Substitutions in a minibinder against a Fusarium AB hydrolase-1 domain-containing protein

The target is an AB hydrolase-1 domain-containing protein from Fusarium, and the sequence shown may be one domain of it. The site spans several helices and neighboring loops, with nonpolar, polar and charged side chains.

Target sequence: MASAQNIIKCAVLSTGRRISYSIARNSQDGLWIVLSNSFGADTTLYQPVAQRLASSGYRVLSYDHPGHGQSTPVKDVDNVEMEELINDIGELLRVLHIDSIRVWVGVSLGAASGIYLACRHPKLIQNLAYCACPPASFGALGIMPLEVFDKMRAQAEADGTTANVIRQIHYGWASKEWLDEHPDQDERLKLASSTLSLDGLRAMMTLQKNKLFDMRPLVPQLLESCEKVMFVKGDHDAHLNPLVDMMRDLVVKTAREKGIRGDVKIVTVPDSGHVMYLENESYFVDVIKEFIS

Starting minibinder, 89 residues: GIKEVFRILREAVEAGENGEDDRAKIAASSFLYLFKIQQASPDLTEEEVRELREVLGDYARRLAKAIKEKDVEGLREILREVRRELEKQ

Backbone model:
């Protein structure tokens, strides 16, 4: 039987949809942090980060994206929009009476989720940590052979499970050598991804191709909605780091043009690829704590 | 597959040759992603993975280093070497 800090909860929303989540806290009155993960992993991957932030006095919500954990997959896996993907977390926040978030810590899909939510609900998210996220889908950026996503989806469909495809994605996140050298961490990664449903994978492969998924036009609204934005890179994430830089540069340029403020922070987590909260947990936690102190 | 890895790598080379450094960097980054994940693909035999590493492994390491260090001239030089390697295939 897990402790209260390890319990995964599931809410049934007004739509009839489910969202699974976990709250880590040592007190009833700390400021809220929300942790939003990359596609492919459920909330269990964030547990150690959540617990360390909770021991610093915060209340930490982690939740599962549609089709991850116990969260209902999107209704139409062939027509997936980011606006749809944040509906459930938006309602969960209302159900939990969370009307102010000290920091949204988002990795990849989780960073995009934070931007869309911040734009929908100005002043909900005080600070945004934008970790390892491209500024748009690969379809909108035009920088990837999009048939690779079709092939991944077809493989998972032929397998009847997501397991083999998600392992390919894991090796994009952290090298095979690193995972071989850290078997306990690799086991955590496999377990966190074991709850990815086939429809969850289908939806995400569709989203990667969706030319309408582009956050760059949202940057002016983001700057009106959040007090501070921090860009976070893993130092070995050669794939995403130039794309993170592209988004950072646009945010900086836009802030200067509007006369808002140049408080855009950039941090590189050493010895890390895409899953920096796994690969260098203590450094990642310290970066978040400093950002919001 | 292997075809997608070489297609994006050729795009990086072409961008570099045209003086489009940002496009070259982004295409090289996409190549690095595909290179990593295709090594675990069930679509490739172990021999195909080995050949992929033998031909492209050193270039991948060098491209990743140049991107990390924001070394634009190093990136261009590596891509010129890649062009010559692709012509040998």
């Amino acid at each position: 039987m897990a402790s209260a800090q390890n319990i995964i909860k599931c809410a049934v929303l007004s739509t009839g949809r489910r969202i699974s989540y976990s709250i880590a806290r040592n007190s009833q009155d700390g400021l809220w942090i929300v942790l939003s993960n990359s596609f492919g992993a459920d909330t269990t991957l964030y547990q150690p980060v959540a617990q360390r932030l909770a021991s610093s006095g915060y209340r930490v919500l982690s939740y599962d994206h549609p089709g991850h954990g116990q969260s209902t997959p999107v209704k139409d896996v062939d027509n997936v929009e980011m606006e749809e993907l944040i509906n459930d977390i938006g309602e969960l926040l209302r159900v939990l009476h969370i009307d102010s978030i000290r920091v949204w810590v988002g990795v990849s899909l989780g960073a995009a989720s934070g931007i869309y939510l911040a734009c929908r609900h100005p002043k909900l998210i005080q600070n945004l940590a934008y970790c390892a996220c491209p500024p748009a889908s690969f379809g909108a950026l035009g920088i990837m052979p999009l048939e690779v996503f079709d092939k991944m989806r077809a493989q998972a469909e032929a397998d009847g499970t997501t397991a083999n495809v998600i392992r390919q994605i894991h090796y994009g996140w952290a090298s095979k050598e690193w995972l071989d050298e850290h078997p306990d961490q690799d086991e955590r990664l496999k377990l966190a991804s074991s709850t990815l449903s086939l429809d969850g994978l289908r939806a995400m492969m569709t989203l990667q191709k969706n030319k309408l998924f582009d956050m760059r036009p949202l940057v002016p609204q983001l700057l009106e909605s959040c007090e501070k934005v921090m860009f976070v890179k893993g130092d070995h994430d050669a794939h995403l780091n130039p794309l993170v830089d592209m988004m950072r540069d646009l945010v900086v340029k836009t802030a200067r043009e509007k006369g808002i403020r140049g408080d855009v922070k950039i941090v590189t987590v050493p010895d890390s690829g895409h899953v920096m909260y796994l690969e260098n947990e203590s450094y990642f936690v310290d970066v978040i704590k400093e950002f919001i102190s | 597959g292997i075809k997608e890895v070489f297609r994006i790598l050729r795009e990086a080379v072409e961008a570099g040759e045209n003086g489009e450094d940002d496009r070259a960097k982004i295409a090289a980054s996409s190549f690095l992603y595909l290179f990593k994940i295709q090594q675990a693909s069930p679509d490739l035999t172990e021999e195909e993975v080995r050949e992929l590493r033998e031909v492209l492994g050193d270039y991948a390491r060098r491209l990743a280093k140049a991107i990390k260090e924001k070394d634009v001239e190093g990136l261009r030089e590596i891509l010129r070497e890649v062009r010559r390697e692709l012509e040998k295939q």

All structures and binding outcomes here are computed predictions, and none comes from an assay. Each round applies its substitutions to the best design so far and is judged against it.

Round 1. As a result of p.Ile8Arg and p.Gln38Leu, much predicted affinity is lost. Binder Ile8, in helix 1, originally rests against target Pro145, while Gln38, in helix 2, only grazes target Val148 and Gln168. The variant cannot be placed reliably. A long, charged arginine may suit the proline ring poorly, but neither substitution is tested alone.

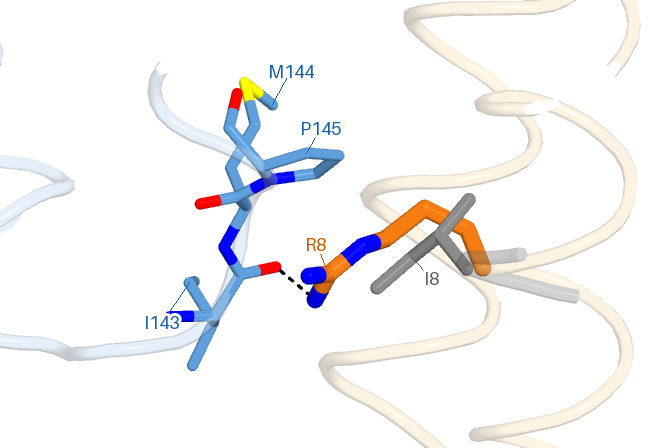
Close-up of p.Ile8Arg, with the old side chain gray, the new one orange, and target Ile143, Met144 and Pro145 blue. Only one of the repeated predictions is pictured each time, with dashes for its possible hydrogen bonds; the discussion ignores those that don't recur across predictions.

Round 2. As far as predicted binding goes, p.Ser30Asn with p.Pro42His is strongly detrimental. Binder Ser30, in helix 2, hydrogen-bonds to the backbone of target Ile143 and lies against Met144; binder Pro42, in a loop, meets target Gln155. The variant has no dependable binding arrangement, possibly because asparagine is too large to sit so near the target backbone.

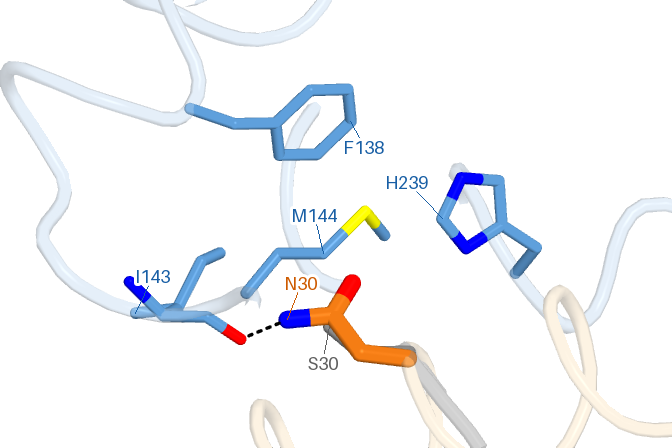
p.Ser30Asn with target Phe138, Ile143, Met144 and His239.

Round 3. In the modelled complex, the p.Glu4Tyr and p.Lys70His variant binds far more favorably and becomes the best design so far. In binder helix 1, Glu4 forms a salt bridge with target Lys151 but lies near the like-charged Glu147; tyrosine leans on Lys151 without that conflict. Binder loop residue Lys70 sits near target Lys233 and Arg248, whereas histidine just brushes target Asp245. Binder Ile26 also trades target Pro242 and Leu243 for Leu141. Relief of charge repulsion at either position may explain the gain.

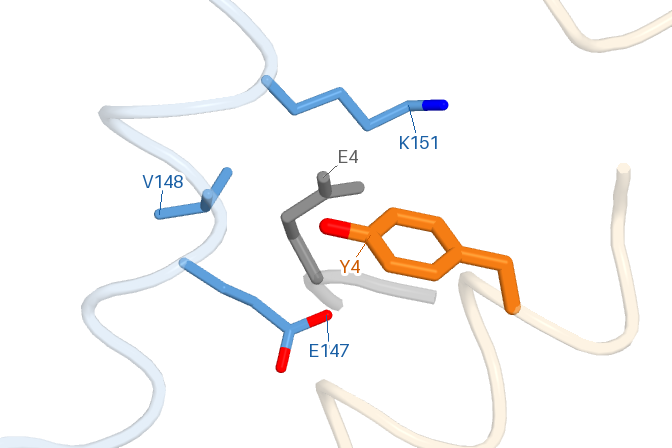
p.Glu4Tyr with target Glu147, Val148 and Lys151, the old binder overlaid on the new pose.

Round 4. With p.Tyr4Glu and p.Ser41Ala, predicted binding moves sharply downward. Binder Glu4 recovers the salt bridge to target Lys151, along with its proximity to target Glu147, and binder Ile26 leaves target Leu141. Binder loop position 41 hardly reaches target Gln168 either way. The restored charge is a plausible cause, although it is not isolated.

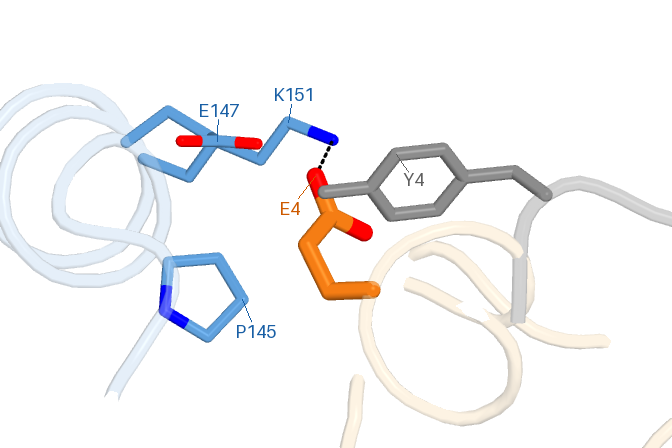
p.Tyr4Glu with target Pro145, Glu147 and Lys151, the old binder overlaid on the new pose.

Round 5. Computationally, the binder carrying p.Ala12Val and p.Glu20Asp binds more favorably, and both substitutions are carried forward. In binder helix 1, Ala12 scarcely reaches target Pro145, while valine settles against both Ile143 and Pro145. Binder loop position 20 has no lasting target contact before or after. The gain therefore probably reflects a branched nonpolar side chain filling space beside a hydrophobic loop.

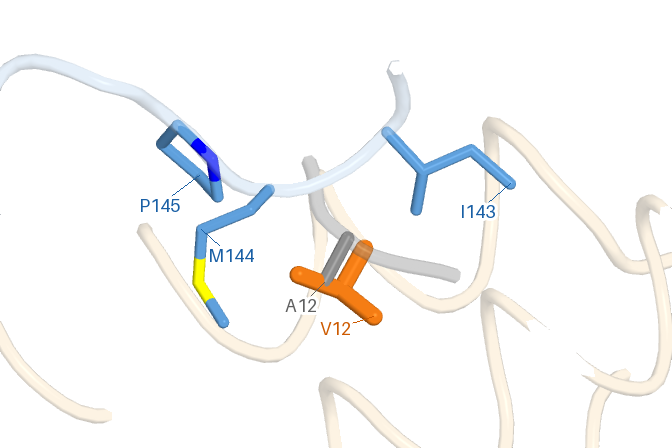
p.Ala12Val with target Ile143, Met144 and Pro145.

Round 6. As a result of p.Lys36Gly and p.Arg53Glu, predicted affinity is essentially neither gained nor lost, and neither is kept. Binder Lys36, in helix 2, contacts target Tyr171 and hydrogen-bonds to the Gly172 backbone; glycine only skims them. In binder helix 3, position 53 loses a faint contact with target Lys176. Both original side chains appear dispensable, though a new contact between binder Gln39 and target Tyr171 may compensate.

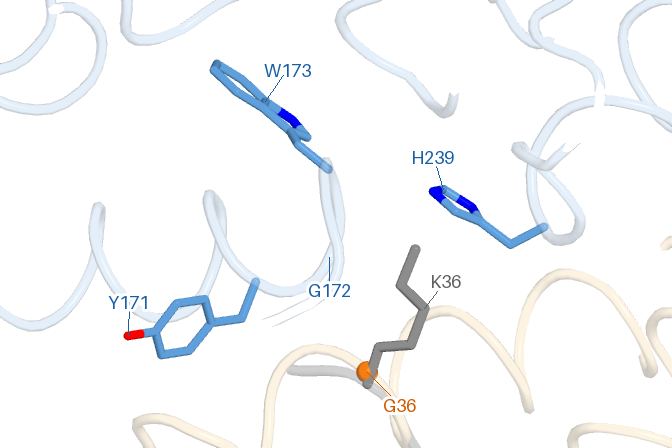
p.Lys36Gly with target Tyr171, Gly172, Trp173 and His239.

Round 7. As far as modelled binding goes, p.Tyr4Glu with p.Ala40Gly is neutral and is not adopted. Binder Glu4 again pairs with target Lys151 near Glu147. In binder helix 2, removing the Ala40 methyl group loosens contact with target Gln168 and Tyr171. Glutamate is tolerated here, unlike in round 4, perhaps because Val12 now steadies helix 1.

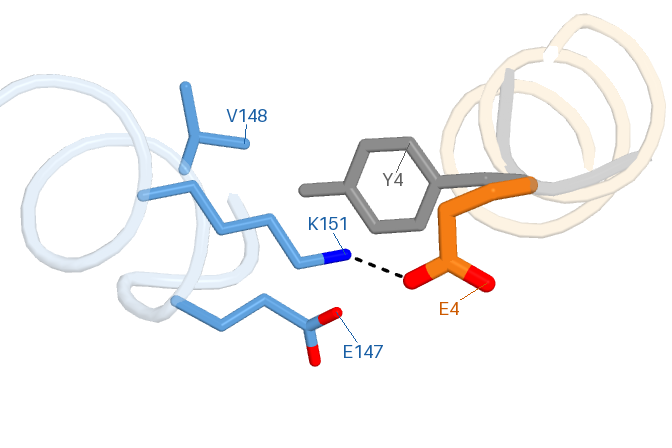
p.Tyr4Glu with target Glu147, Val148 and Lys151.

Round 8. In the modelled complex, the p.Ala15Gly and p.Ala64Gly variant binds about as favorably as the best design so far, which stands. Binder position 15, in helix 1, gives up most of its contact with target Ile143, while position 64, in helix 3, remains marginal to target Ala238. Neither methyl group seems to contribute much.

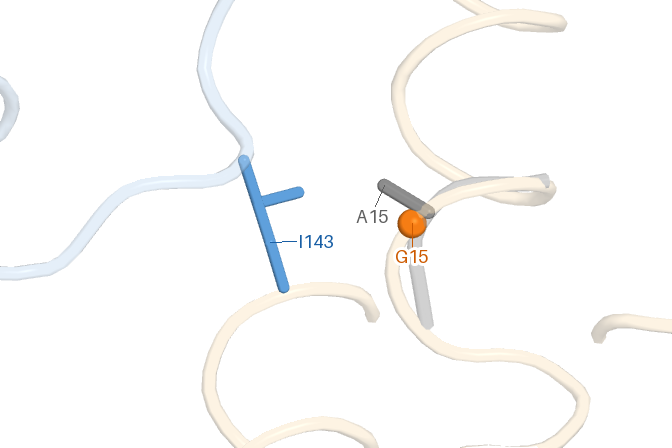
p.Ala15Gly with target Ile143.

Round 9. With p.Ile37Val and p.Pro42Gln, predicted binding shows no clear movement, and the pair is set aside. Binder Ile37, in helix 2, spans target Met152 and Gln168; the shorter valine reaches only Gln168. Binder position 42 exchanges target Gln155 and Gln168 for a hydrogen bond to Asn164. These changes may be individually minor or may offset each other.

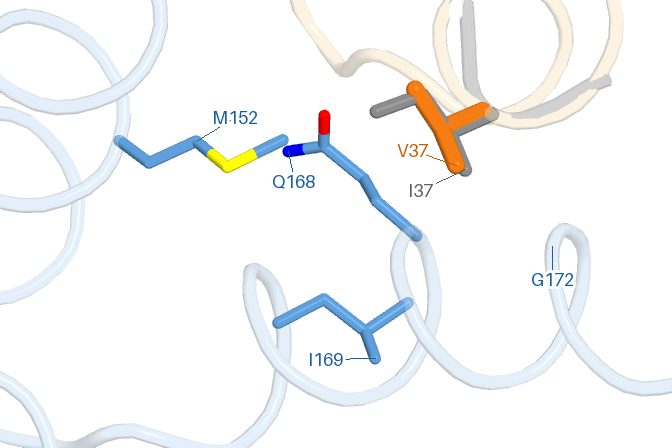
p.Ile37Val with target Met152, Gln168, Ile169 and Gly172.

Round 10. Computationally, the binder carrying p.Lys25Arg and p.Ser30Ala binds comparably to the best design so far and does not replace it. In binder helix 2, Arg25 keeps lysine's contact with target Pro242 and adds Met246 and a salt bridge to Asp249. Meanwhile, binder Arg7 loses its bridge to target Glu147. Binder Ala30 meets target Met144 as serine does, suggesting that small size matters more there than the hydroxyl.

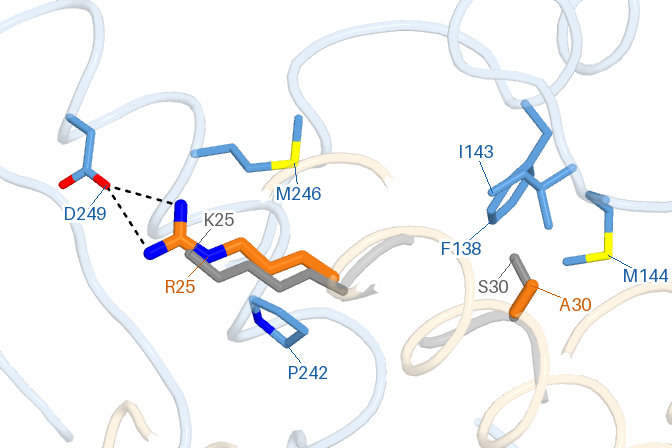
p.Lys25Arg and p.Ser30Ala with target Ile143, Met144, Pro242, Met246 and Asp249.

Round 11. As a result of p.Leu32Ser and p.Lys36Leu, a large loss of affinity is predicted. Binder Leu32, in helix 2, covers target Ala238 and His239, whereas serine retains only His239. Binder Leu36 lacks lysine's contact with target Tyr171 and its hydrogen bond to Gly172. The binder shifts, and its Val12 parts from target Ile143. Since round 6 tolerates losing Lys36, removal of Leu32 is the likelier cause, although leucine at 36 could itself be disruptive.

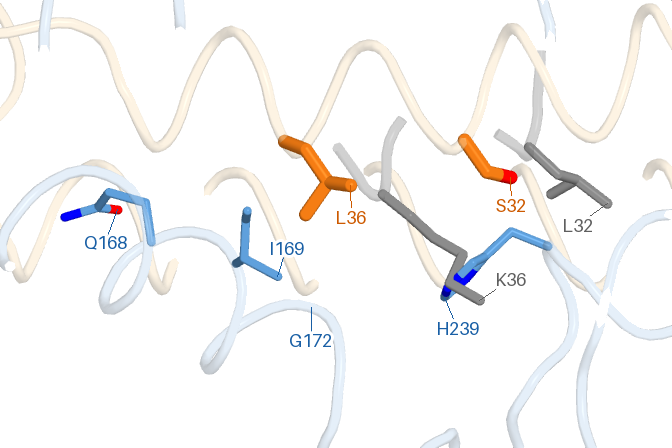
p.Lys36Leu and p.Leu32Ser with target Gln168, Ile169, Gly172 and His239, the old binder overlaid on the new pose.

Round 12. As far as predicted binding goes, p.Tyr4Glu with p.Ser41Ala is neutral and is not retained. Binder Glu4 replaces tyrosine's contact with target Lys151 by a salt bridge, and binder position 41 still only grazes target Gln168. The same pair is very costly in round 4, so the substitutions from round 5 appear to buffer it.

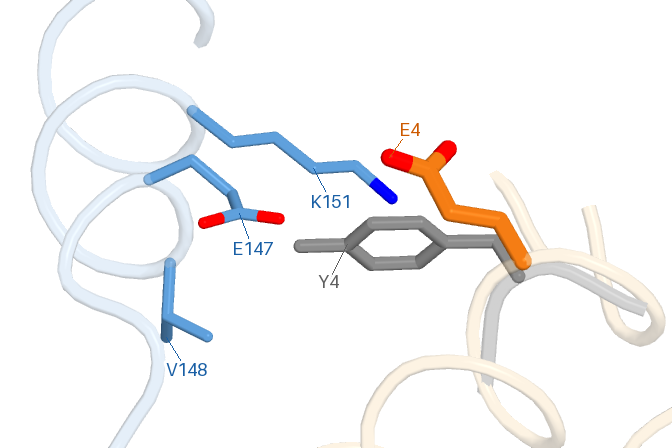
p.Tyr4Glu beside target Glu147, Val148 and Lys151.

Round 13. The p.Arg7Lys and p.Ile26Lys variant is modelled to bind far less favorably than the best design so far. Beforehand, binder Arg7, in helix 1, bridges to target Glu147, and binder Ile26, in helix 2, nestles among target Leu141, Ile143 and Met246. No trustworthy placement emerges afterward. Position 7 keeps its charge, and its bridge is lost without evident cost in round 10, so suspicion falls on putting lysine into a hydrophobic patch.

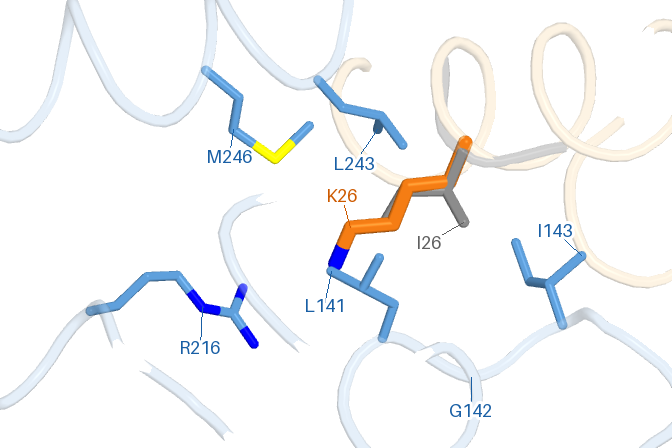
p.Ile26Lys with target Leu141, Ile143, Leu243 and Met246, the variant overlaid on the earlier design's pose.

Round 14. With p.Tyr4Glu and p.His70Gly, predicted binding stays about level, and neither is carried forward. Binder Tyr4 contacts target Lys151 and binder His70 brushes target Asp245, but neither replacement holds a target contact. This fits the idea that round 3 removes unfavorable interactions more than it adds essential ones.

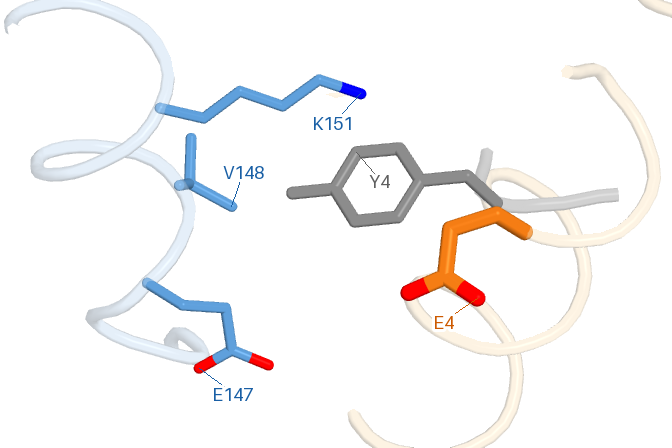
p.Tyr4Glu shown with target Glu147, Val148 and Lys151.

Round 15. Computationally, the binder carrying p.Val12Leu and p.Ile37Tyr binds very unfavorably compared with the best design so far. Binder Leu12 loses valine's hold on target Ile143 and Pro145, and binder Tyr37 keeps target Gln168 but not Met152. Binder Ser29 also leaves target His239. Either larger side chain may prevent close seating of the helices.

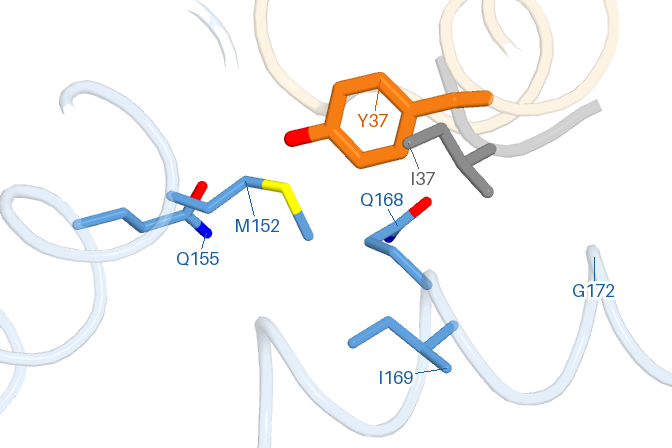
p.Ile37Tyr with target Met152, Gln155, Gln168 and Ile169.

Round 16. As a result of p.Leu32Asn and p.Ala40Glu, much computed affinity is lost. Binder Asn32 gains a hydrogen bond to the backbone of target Ala238 but loses His239, while binder Glu40 keeps target Tyr171 but loses Gln168. Binder Val12 also detaches from target Ile143 and Pro145. As in round 11, a polar residue may replace Leu32 poorly, though added bulk and charge at 40 could contribute.

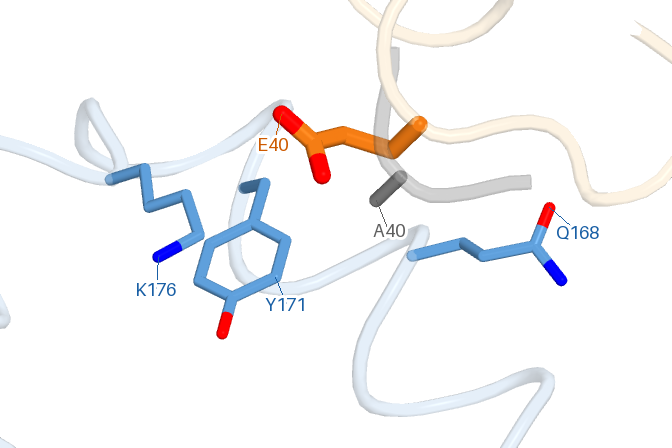
p.Ala40Glu with target Gln168, Tyr171 and Lys176.

The best design overall comes from round 5 and carries p.Glu4Tyr, p.Ala12Val, p.Glu20Asp and p.Lys70His. It is predicted to bind far better than the start, and its interface is modelled with confidence.

Final sequence: GIKYVFRILREVVEAGENGDDDRAKIAASSFLYLFKIQQASPDLTEEEVRELREVLGDYARRLAKAIKEHDVEGLREILREVRRELEKQ

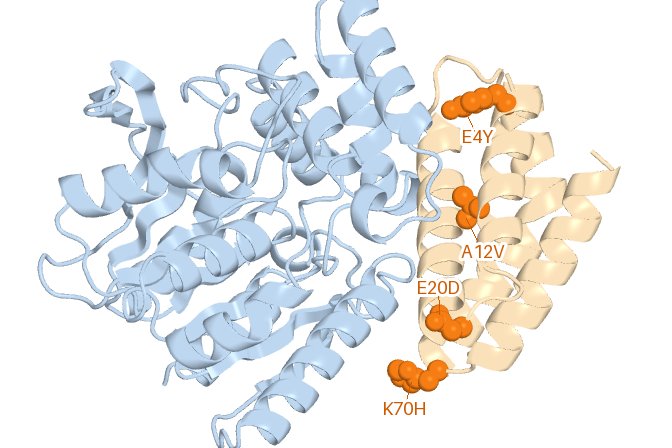
The final complex, with the target pale blue, the binder pale orange, and side chains that differ from the start as orange spheres.

The predictions favor a closely fitted, largely nonpolar interface carried by binder helix 2 and supported by helix 1, although paired substitutions make each position's role an inference. They favor binder Ile26 against target Leu141, Ile143 and Met246, binder Leu32 against target Ala238 and His239, and binder Ile8 and Val12 against the target loop around Pro145. Binder position 30 suits a small serine or alanine, 37 isoleucine or valine, and 40 alanine or glycine.

At binder positions 4 and 70, uncharged residues are the safer predicted choice, although Glu4 is tolerated once Val12 and Asp20 are present. The changes to avoid are those that accompany large predicted losses: positive charge at 8 or 26, small polar residues at 32, and larger side chains than the final design has at 12, 30, 37 or 40.